The target is a biotin/lipoyl-binding carrier protein from Actinomycetes, possibly one domain of a larger chain.

Target sequence: MAEEVRAEIPANVLRIEVEVGQEVKAGQTLVLLESMKMEIPAVPEEPGRVARIAVAAGDVIQEGDLIAVLE

Starting design, a 90-residue minibinder: SREEAFARIRALGLPEHVFPAARHFALSSDRDERDARQLARLVIRHLRKKNSPEEAERKFREIVEALYEITGDEEDARIMFETYDEVIAQ

Here is the predicted structure of the unmutated complex.
Amino acid sequence: MAEEVRAEIPANVLRIEVEVGQEVKAGQTLVLLESMKMEIPAVPEEPGRVARIAVAAGDVIQEGDLIAVLE
Amino acid sequence: SREEAFARIRALGLPEHVFPAARHFALSSDRDERDARQLARLVIRHLRKKNSPEEAERKFREIVEALYEITGDEEDARIMFETYDEVIAQ
Repeated sequence: MAEEVRAEIPANVLRIEVEVGQEVKAGQTLVLLESMKMEIPAVPEEPGRVARIAVAAGDVIQEGDLIAVLE
Repeated sequence: SREEAFARIRALGLPEHVFPAARHFALSSDRDERDARQLARLVIRHLRKKNSPEEAERKFREIVEALYEITGDEEDARIMFETYDEVIAQ
């Protein structure tokens, strides 16, 4: 039921694009990451409402780290 | 042509956030071994999520070949295939 959005590759977190409580669509940018010398959005596969944001701007994250939970 | 190669990559149905990474990589003048590995890992993850192992391998090979047509960089292609082998061995 709930979707967990996790890092697909190691990255730096540039900024959070959404707020807890916000409704989002599949493919909508939740968090902007930096990897491979470019900006890469972290996105959900399903529409939902942001229940939790587990990262902050400036964080260094690894593959598999939790970014956000949608309900 | 370059645009034909990108069209082939796009036709493979990568997510909207993944295709731009492949395009950026191919057009970048400062891409390096780490960039090639990270791109390969990202592409492999998405292909294996949506495809049988056999189709994921076929699509991955097609993507690497299309990128090579753009870059002419044999080392990047070797690194990406090597990365694929490493990931599937896990």

All structures and binding effects here are computed, and only experiments could confirm them.

The binder meets the target with helices 2 and 3 and the loop between them. Binder Asp32 and Asp35 form salt bridges with target Lys37, while binder His24, Gln38 and Leu39 lie against the flanking Met36 and Met38. Binder His17 and His46 hydrogen-bond to target Glu8, and binder Arg45 and Lys49 pair with target Glu63 and Glu45, respectively. Substitutions are always in the binder, and each design is made from the best so far, called the parent sequence.

## Design 1: H24E/L42F/H46N/A56V

His24 touches target Met38 and hydrogen-bonds to the Lys37 backbone, Leu42 rests on target Glu8 and Ile9, and His46 bonds to Glu8. Ala56 has no steady contact. I read the set as a predicted gain for binding, and it becomes the parent sequence.

Phe42 additionally reaches target Met36 and Ile40, Asn46 keeps the Glu8 bond, and Glu24 retains only the Met38 contact. The larger ring plausibly covers more hydrophobic surface, but its contribution is not isolated.

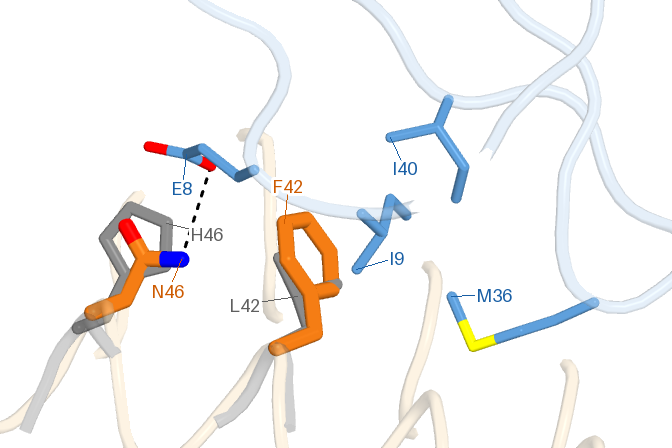
L42F and H46N beside target Glu8, Ile9, Met36 and Ile40, with old side chains gray, new ones orange and target residues blue. Here and below, any dashes link polar atoms that lie close in one sampled model; some don't hold up in repeat predictions, and the text doesn't count them.

## Design 2: D35G/K49Q

Asp35 lies against target Met36 and pairs with Lys37, while Lys49 pairs with target Glu8 and Glu45. Predicted binding falls far behind that of the parent sequence.

The variant has no reliable placement on the target. Both substitutions remove a complementary charge, and glycine may also weaken helix 3.

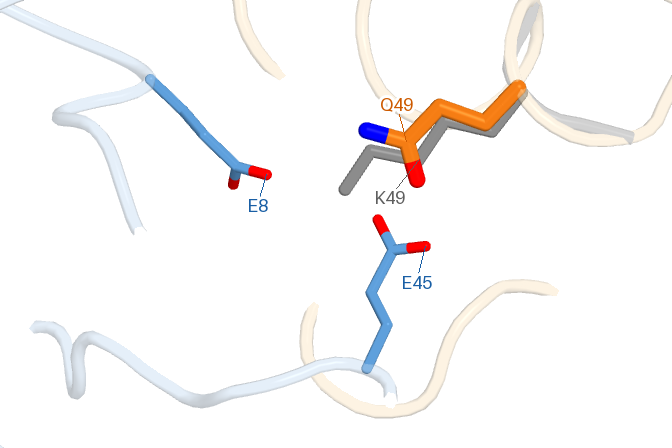
K49Q near target Glu8 and Glu45, with the variant overlaid on the parent's pose.

## Design 3: D30N/D35L

Asp30 touches target Lys37, and Asp35 forms a salt bridge with it. All told, this variant is predicted to bind much more weakly.

No dependable pose emerges. Leucine could in principle suit neighboring target Met36, but the pair strips negative charge from around Lys37, which probably matters more.

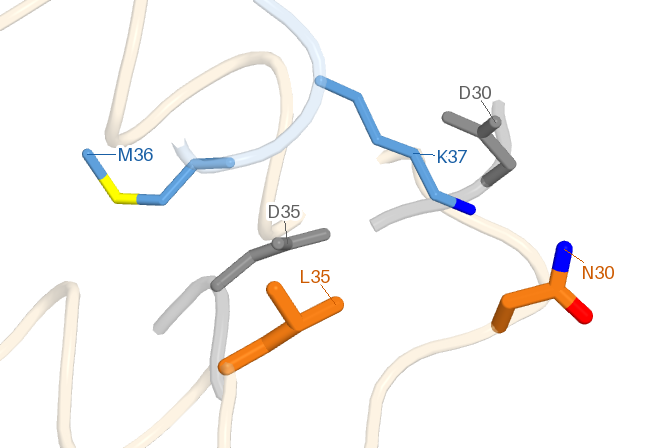
D35L and D30N with target Met36 and Lys37.

## Design 4: D30E/Q38H

Asp30 sits against target Lys37, and Gln38 against target Met36. When the pair is modeled, the complex is destabilized.

Its arrangement is uncertain. Charge is essentially conserved, so shape may be the issue, through either glutamate's extra length or histidine's rigid ring.

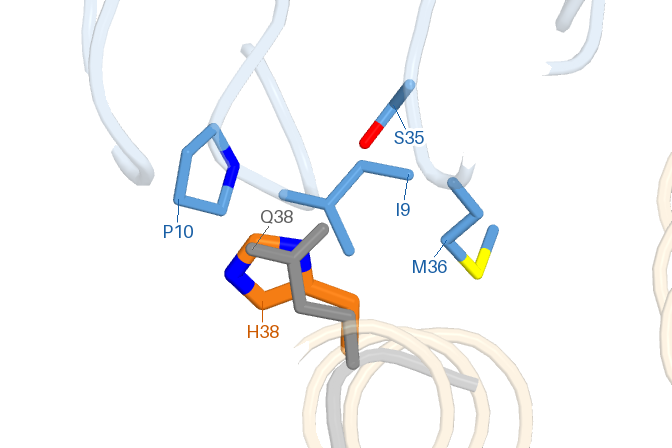
Q38H with target Ile9, Pro10, Ser35 and Met36.

## Design 5: H17F/A21F/N46L/K49L

His17, Asn46 and Lys49 all make polar contacts with target Glu8. His17 also touches target Val43, Lys49 pairs with Glu45, and Ala21 grazes Met36, Met38 and Ile40. The variant's predicted grip is far looser than before.

It finds no convincing pose. Hydrophobic replacements cannot satisfy the Glu8 carboxylate, and Phe21 may crowd a space that alanine fits.

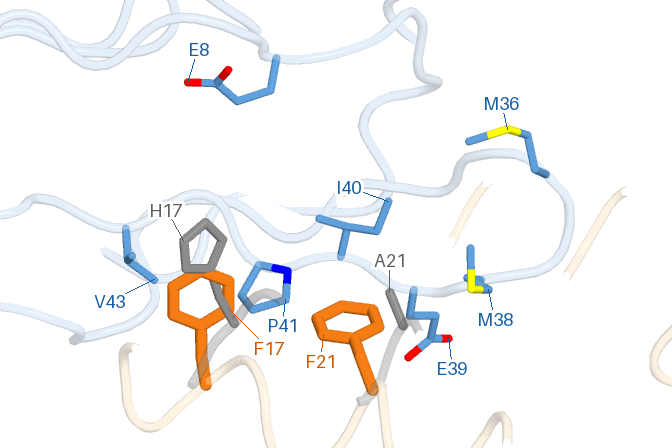
A21F and H17F among target Glu8, Met36, Met38, Glu39, Ile40, Pro41 and Val43.

## Design 6: E24F/N46Q

Glu24 rests on target Met38, and Asn46 hydrogen-bonds to target Glu8. As I see it, the pair is a large predicted loss for binding.

Without a trustworthy pose, the cause is unclear. Both histidine and the replacement from Design 1 are accommodated at each position, so simple size is an incomplete explanation. Phenylalanine may fit poorly, or glutamine may misplace its amide.

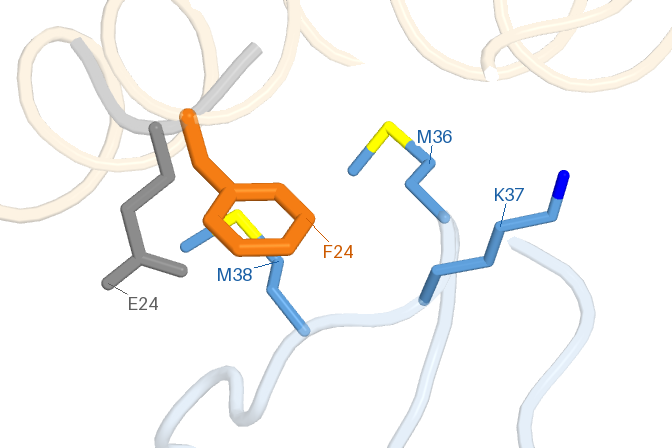
E24F beside target Met36, Lys37 and Met38.

## Design 7: L39M/F42K

Leu39 contacts target Met36, and Phe42 spans target Glu8, Ile9, Met36 and Ile40. Computed binding trails the parent sequence by a wide margin.

The variant does not settle into a clear pose. Despite nearby Glu8, lysine probably suits this largely hydrophobic patch poorly, and methionine may not reproduce leucine's fit.

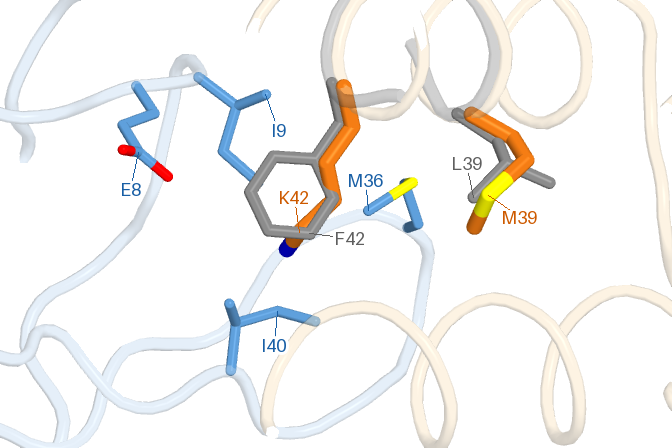
F42K and L39M near target Glu8, Ile9, Met36 and Ile40, superimposed on the parent's pose.

## Design 8: S28Q

Ser28, in the loop after helix 2, makes no lasting target contact. On balance, the variant is predicted to bind more strongly, and S28Q is carried forward.

Gln28 hydrogen-bonds to the backbone of target Lys37, although binder Arg45 loses its packing against Glu8. The longer side chain apparently reaches a backbone partner that serine cannot.

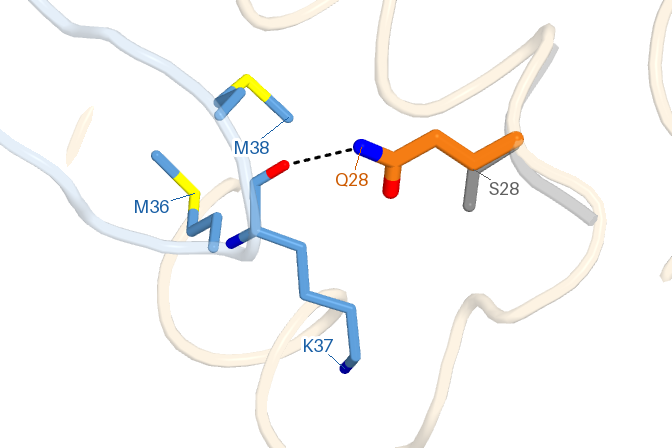
S28Q with target Met36, Lys37 and Met38.

## Design 9: P20D/L27Q

Pro20 and Leu27 lie in helix 2, neither in steady contact with the target. Modeling the pair stabilizes the complex, and both join the parent sequence.

Neither new residue engages the target, so contacts do not explain the gain. Replacing proline may favor the helix.

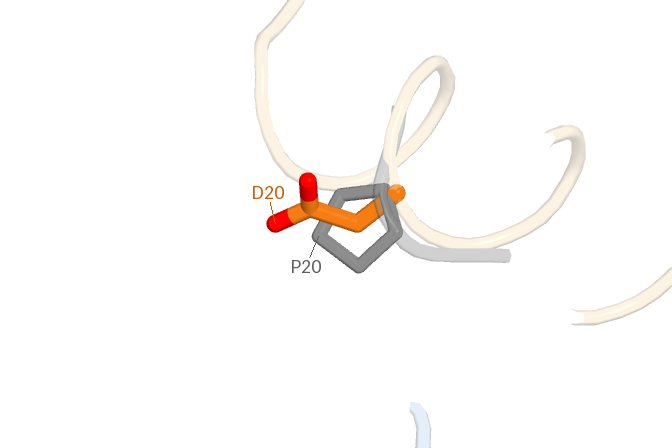
P20D, with no target residue close enough to draw.

## Design 10: H17Y/A22I

His17 now rests on target Pro41 and Val43 without bonding to Glu8, and Ala22 has no regular contact. The modeled grip is tighter than before, and both substitutions are kept.

Tyr17 retains the packing and hydrogen-bonds to target Glu8, while binder Phe42 loses touch with Ile40. A ring tipped with a hydroxyl seems suited to this mixed surface, though Ile22 could contribute indirectly.

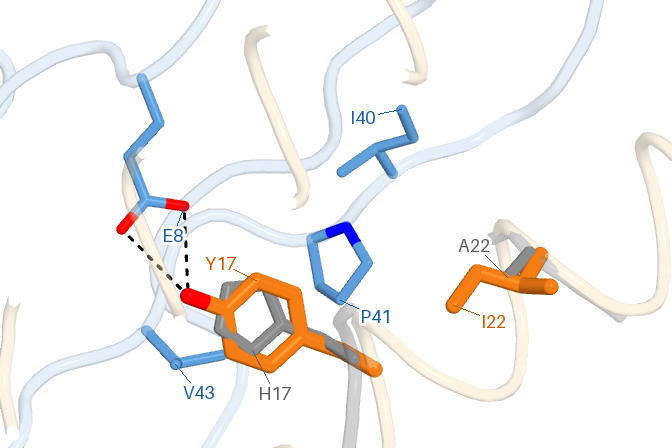
H17Y and A22I with target Glu8, Ile40, Pro41 and Val43.

## Design 11: L39A

Leu39 sits against target Met36. To my eye, this is a major loss in predicted binding.

Ala39 hardly reaches Met36, and new contacts from binder Phe25 and Gln28 to target Met38 do not compensate. This lone substitution suggests that leucine's hydrophobic bulk is needed here.

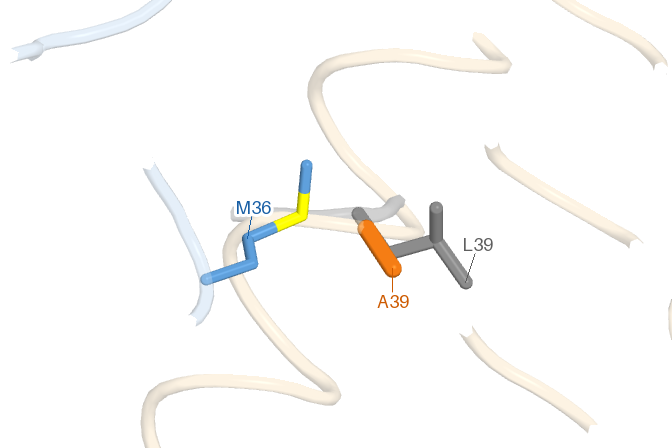
L39A beside target Met36.

## Design 12: F25Y/R45F

Phe25 only brushes target Met38, while Arg45 lies along target Glu8 and Glu63 and pairs with the latter. Predicted binding resembles that of the parent sequence, which stays unchanged.

Tyr25 and binder Gln28 now pack against Met38. Phe45 keeps the Glu8 contact, but the Glu63 salt bridges from binder positions 45 and 41 disappear. Better packing may offset those losses, or the bridges may matter little.

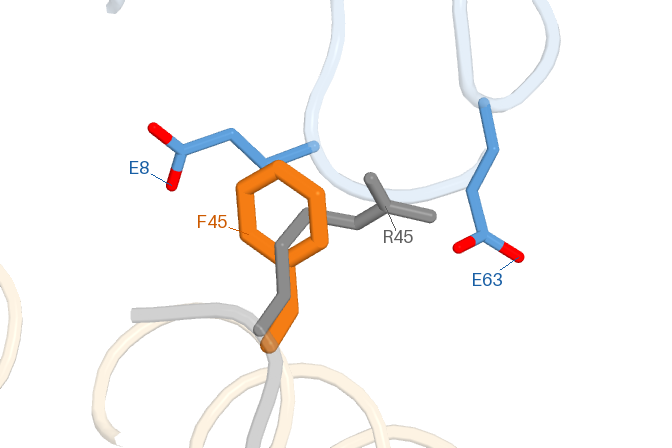
R45F with target Glu8 and Glu63.

## Design 13: Q38H/L39N

Gln38 hydrogen-bonds to target Ser35, and both it and Leu39 touch target Met36. Overall, the variant is expected to bind far more weakly.

No credible pose results. Asparagine is a polar substitute for leucine's hydrophobic contact, and histidine may again fit poorly at position 38.

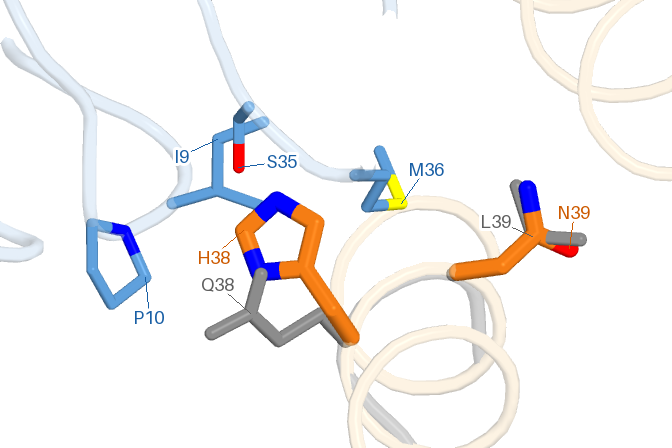
Q38H and L39N near target Ile9, Pro10, Ser35 and Met36, laid over the parent's pose.

## Design 14: L12A/D76V

Leu12 in helix 1 and Asp76 in helix 5 have no persistent target contacts. When the pair is modeled, the complex is stabilized, so both are carried forward.

The new residues also stay off the interface. Elsewhere, binder Phe25 packs on target Met38, Phe42 regains Ile40, and Gln28 loses its bond to the Lys37 backbone. A small shift of the helices could be responsible, but the cause is uncertain.

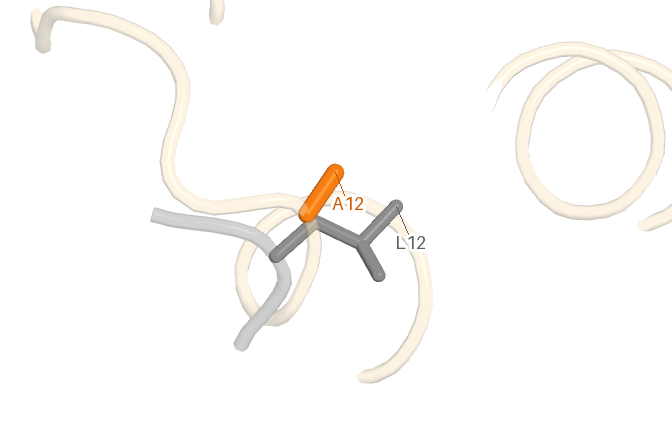
L12A, with no target residue near enough to show.

## Design 15: Q28I/Q38M

Gln28 now hydrogen-bonds to the backbone of target Met36. Gln38 bonds to target Ser35 and lies against Pro10 and Met36. The predicted grip is looser than before.

Ile28 only skims Met36, while Met38 of the binder preserves the packing without the Ser35 bond. Losing the amides' hydrogen bonds is the likely cost, though their shares cannot be separated.

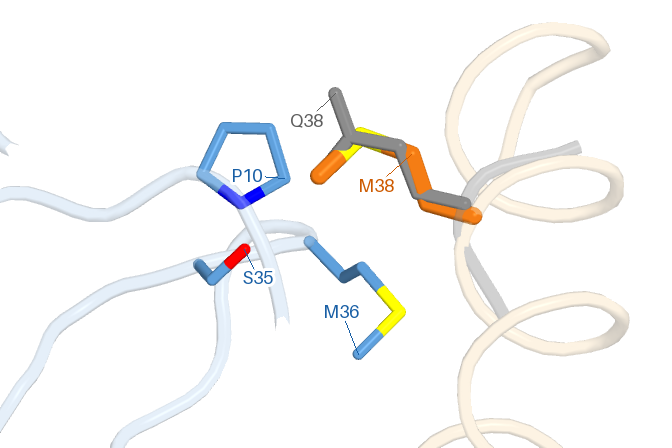
Q38M with target Pro10, Ser35 and Met36.

## Design 16: F25H/D35N

Phe25 packs against target Met38, and Asp35 touches target Met36 and pairs with Lys37. I take this pair as a large predicted loss for binding.

His25 makes only glancing contact with Met38. Asn35 keeps the Met36 contact but loses the salt bridge, and binder Asp30 replaces Asp32 as a partner for Lys37. Both the lost charge and the smaller, more polar ring probably hurt.

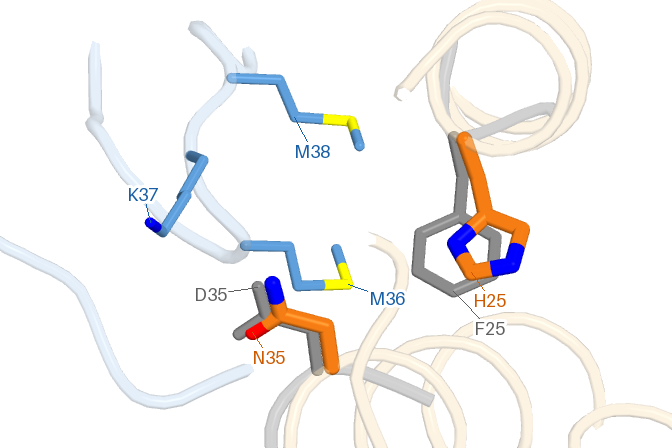
D35N and F25H with target Met36, Lys37 and Met38.

## The resulting binder

The best overall is Design 14, which accumulates L12A/H17Y/P20D/A22I/H24E/L27Q/S28Q/L42F/H46N/A56V/D76V. It is predicted to bind far better than the starting design, with a confidently modeled interface.

Final sequence: SREEAFARIRAAGLPEYVFDAIREFAQQSDRDERDARQLARFVIRNLRKKNSPEEVERKFREIVEALYEITGDEEVARIMFETYDEVIAQ

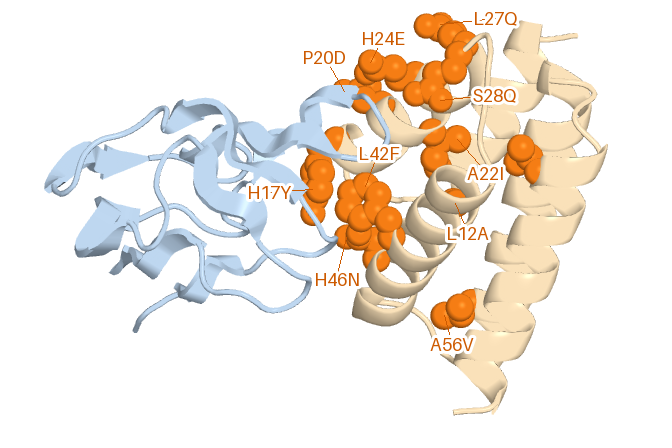
The whole final complex, with the target pale blue, the binder pale orange and side chains that differ from the start as orange spheres.

## What the target wants

The predictions favor a binder that surrounds target Met36, Lys37 and Met38 with hydrophobic packing for the methionines and acids for the lysine. That means binder Leu39 against Met36, phenylalanine or perhaps tyrosine at 25 against Met38, and Asp32 and Asp35 beside Lys37. Every design replacing Asp35 fares much worse, although each carries another substitution. Glutamines at binder positions 28 and 38 supply hydrogen bonds to the target backbone and Ser35. Leu39 and Gln28 have the most direct support, from single substitutions.

Around target Glu8, the favored arrangement is binder Phe42 over Ile9 and Ile40, Tyr17 combining packing with a hydrogen bond, and Lys49 bridging Glu8 and Glu45. The salt bridges to target Glu63 look more negotiable, and changes away from the interface can also help.

The predictions argue against shrinking Leu39 or removing the charge at 35. With less certainty, because the substitutions come in groups, they also disfavor lysine at 42, histidine at 38, phenylalanine at 21 or 24, and hydrophobic replacements for the polar partners of Glu8 at 17, 46 and 49.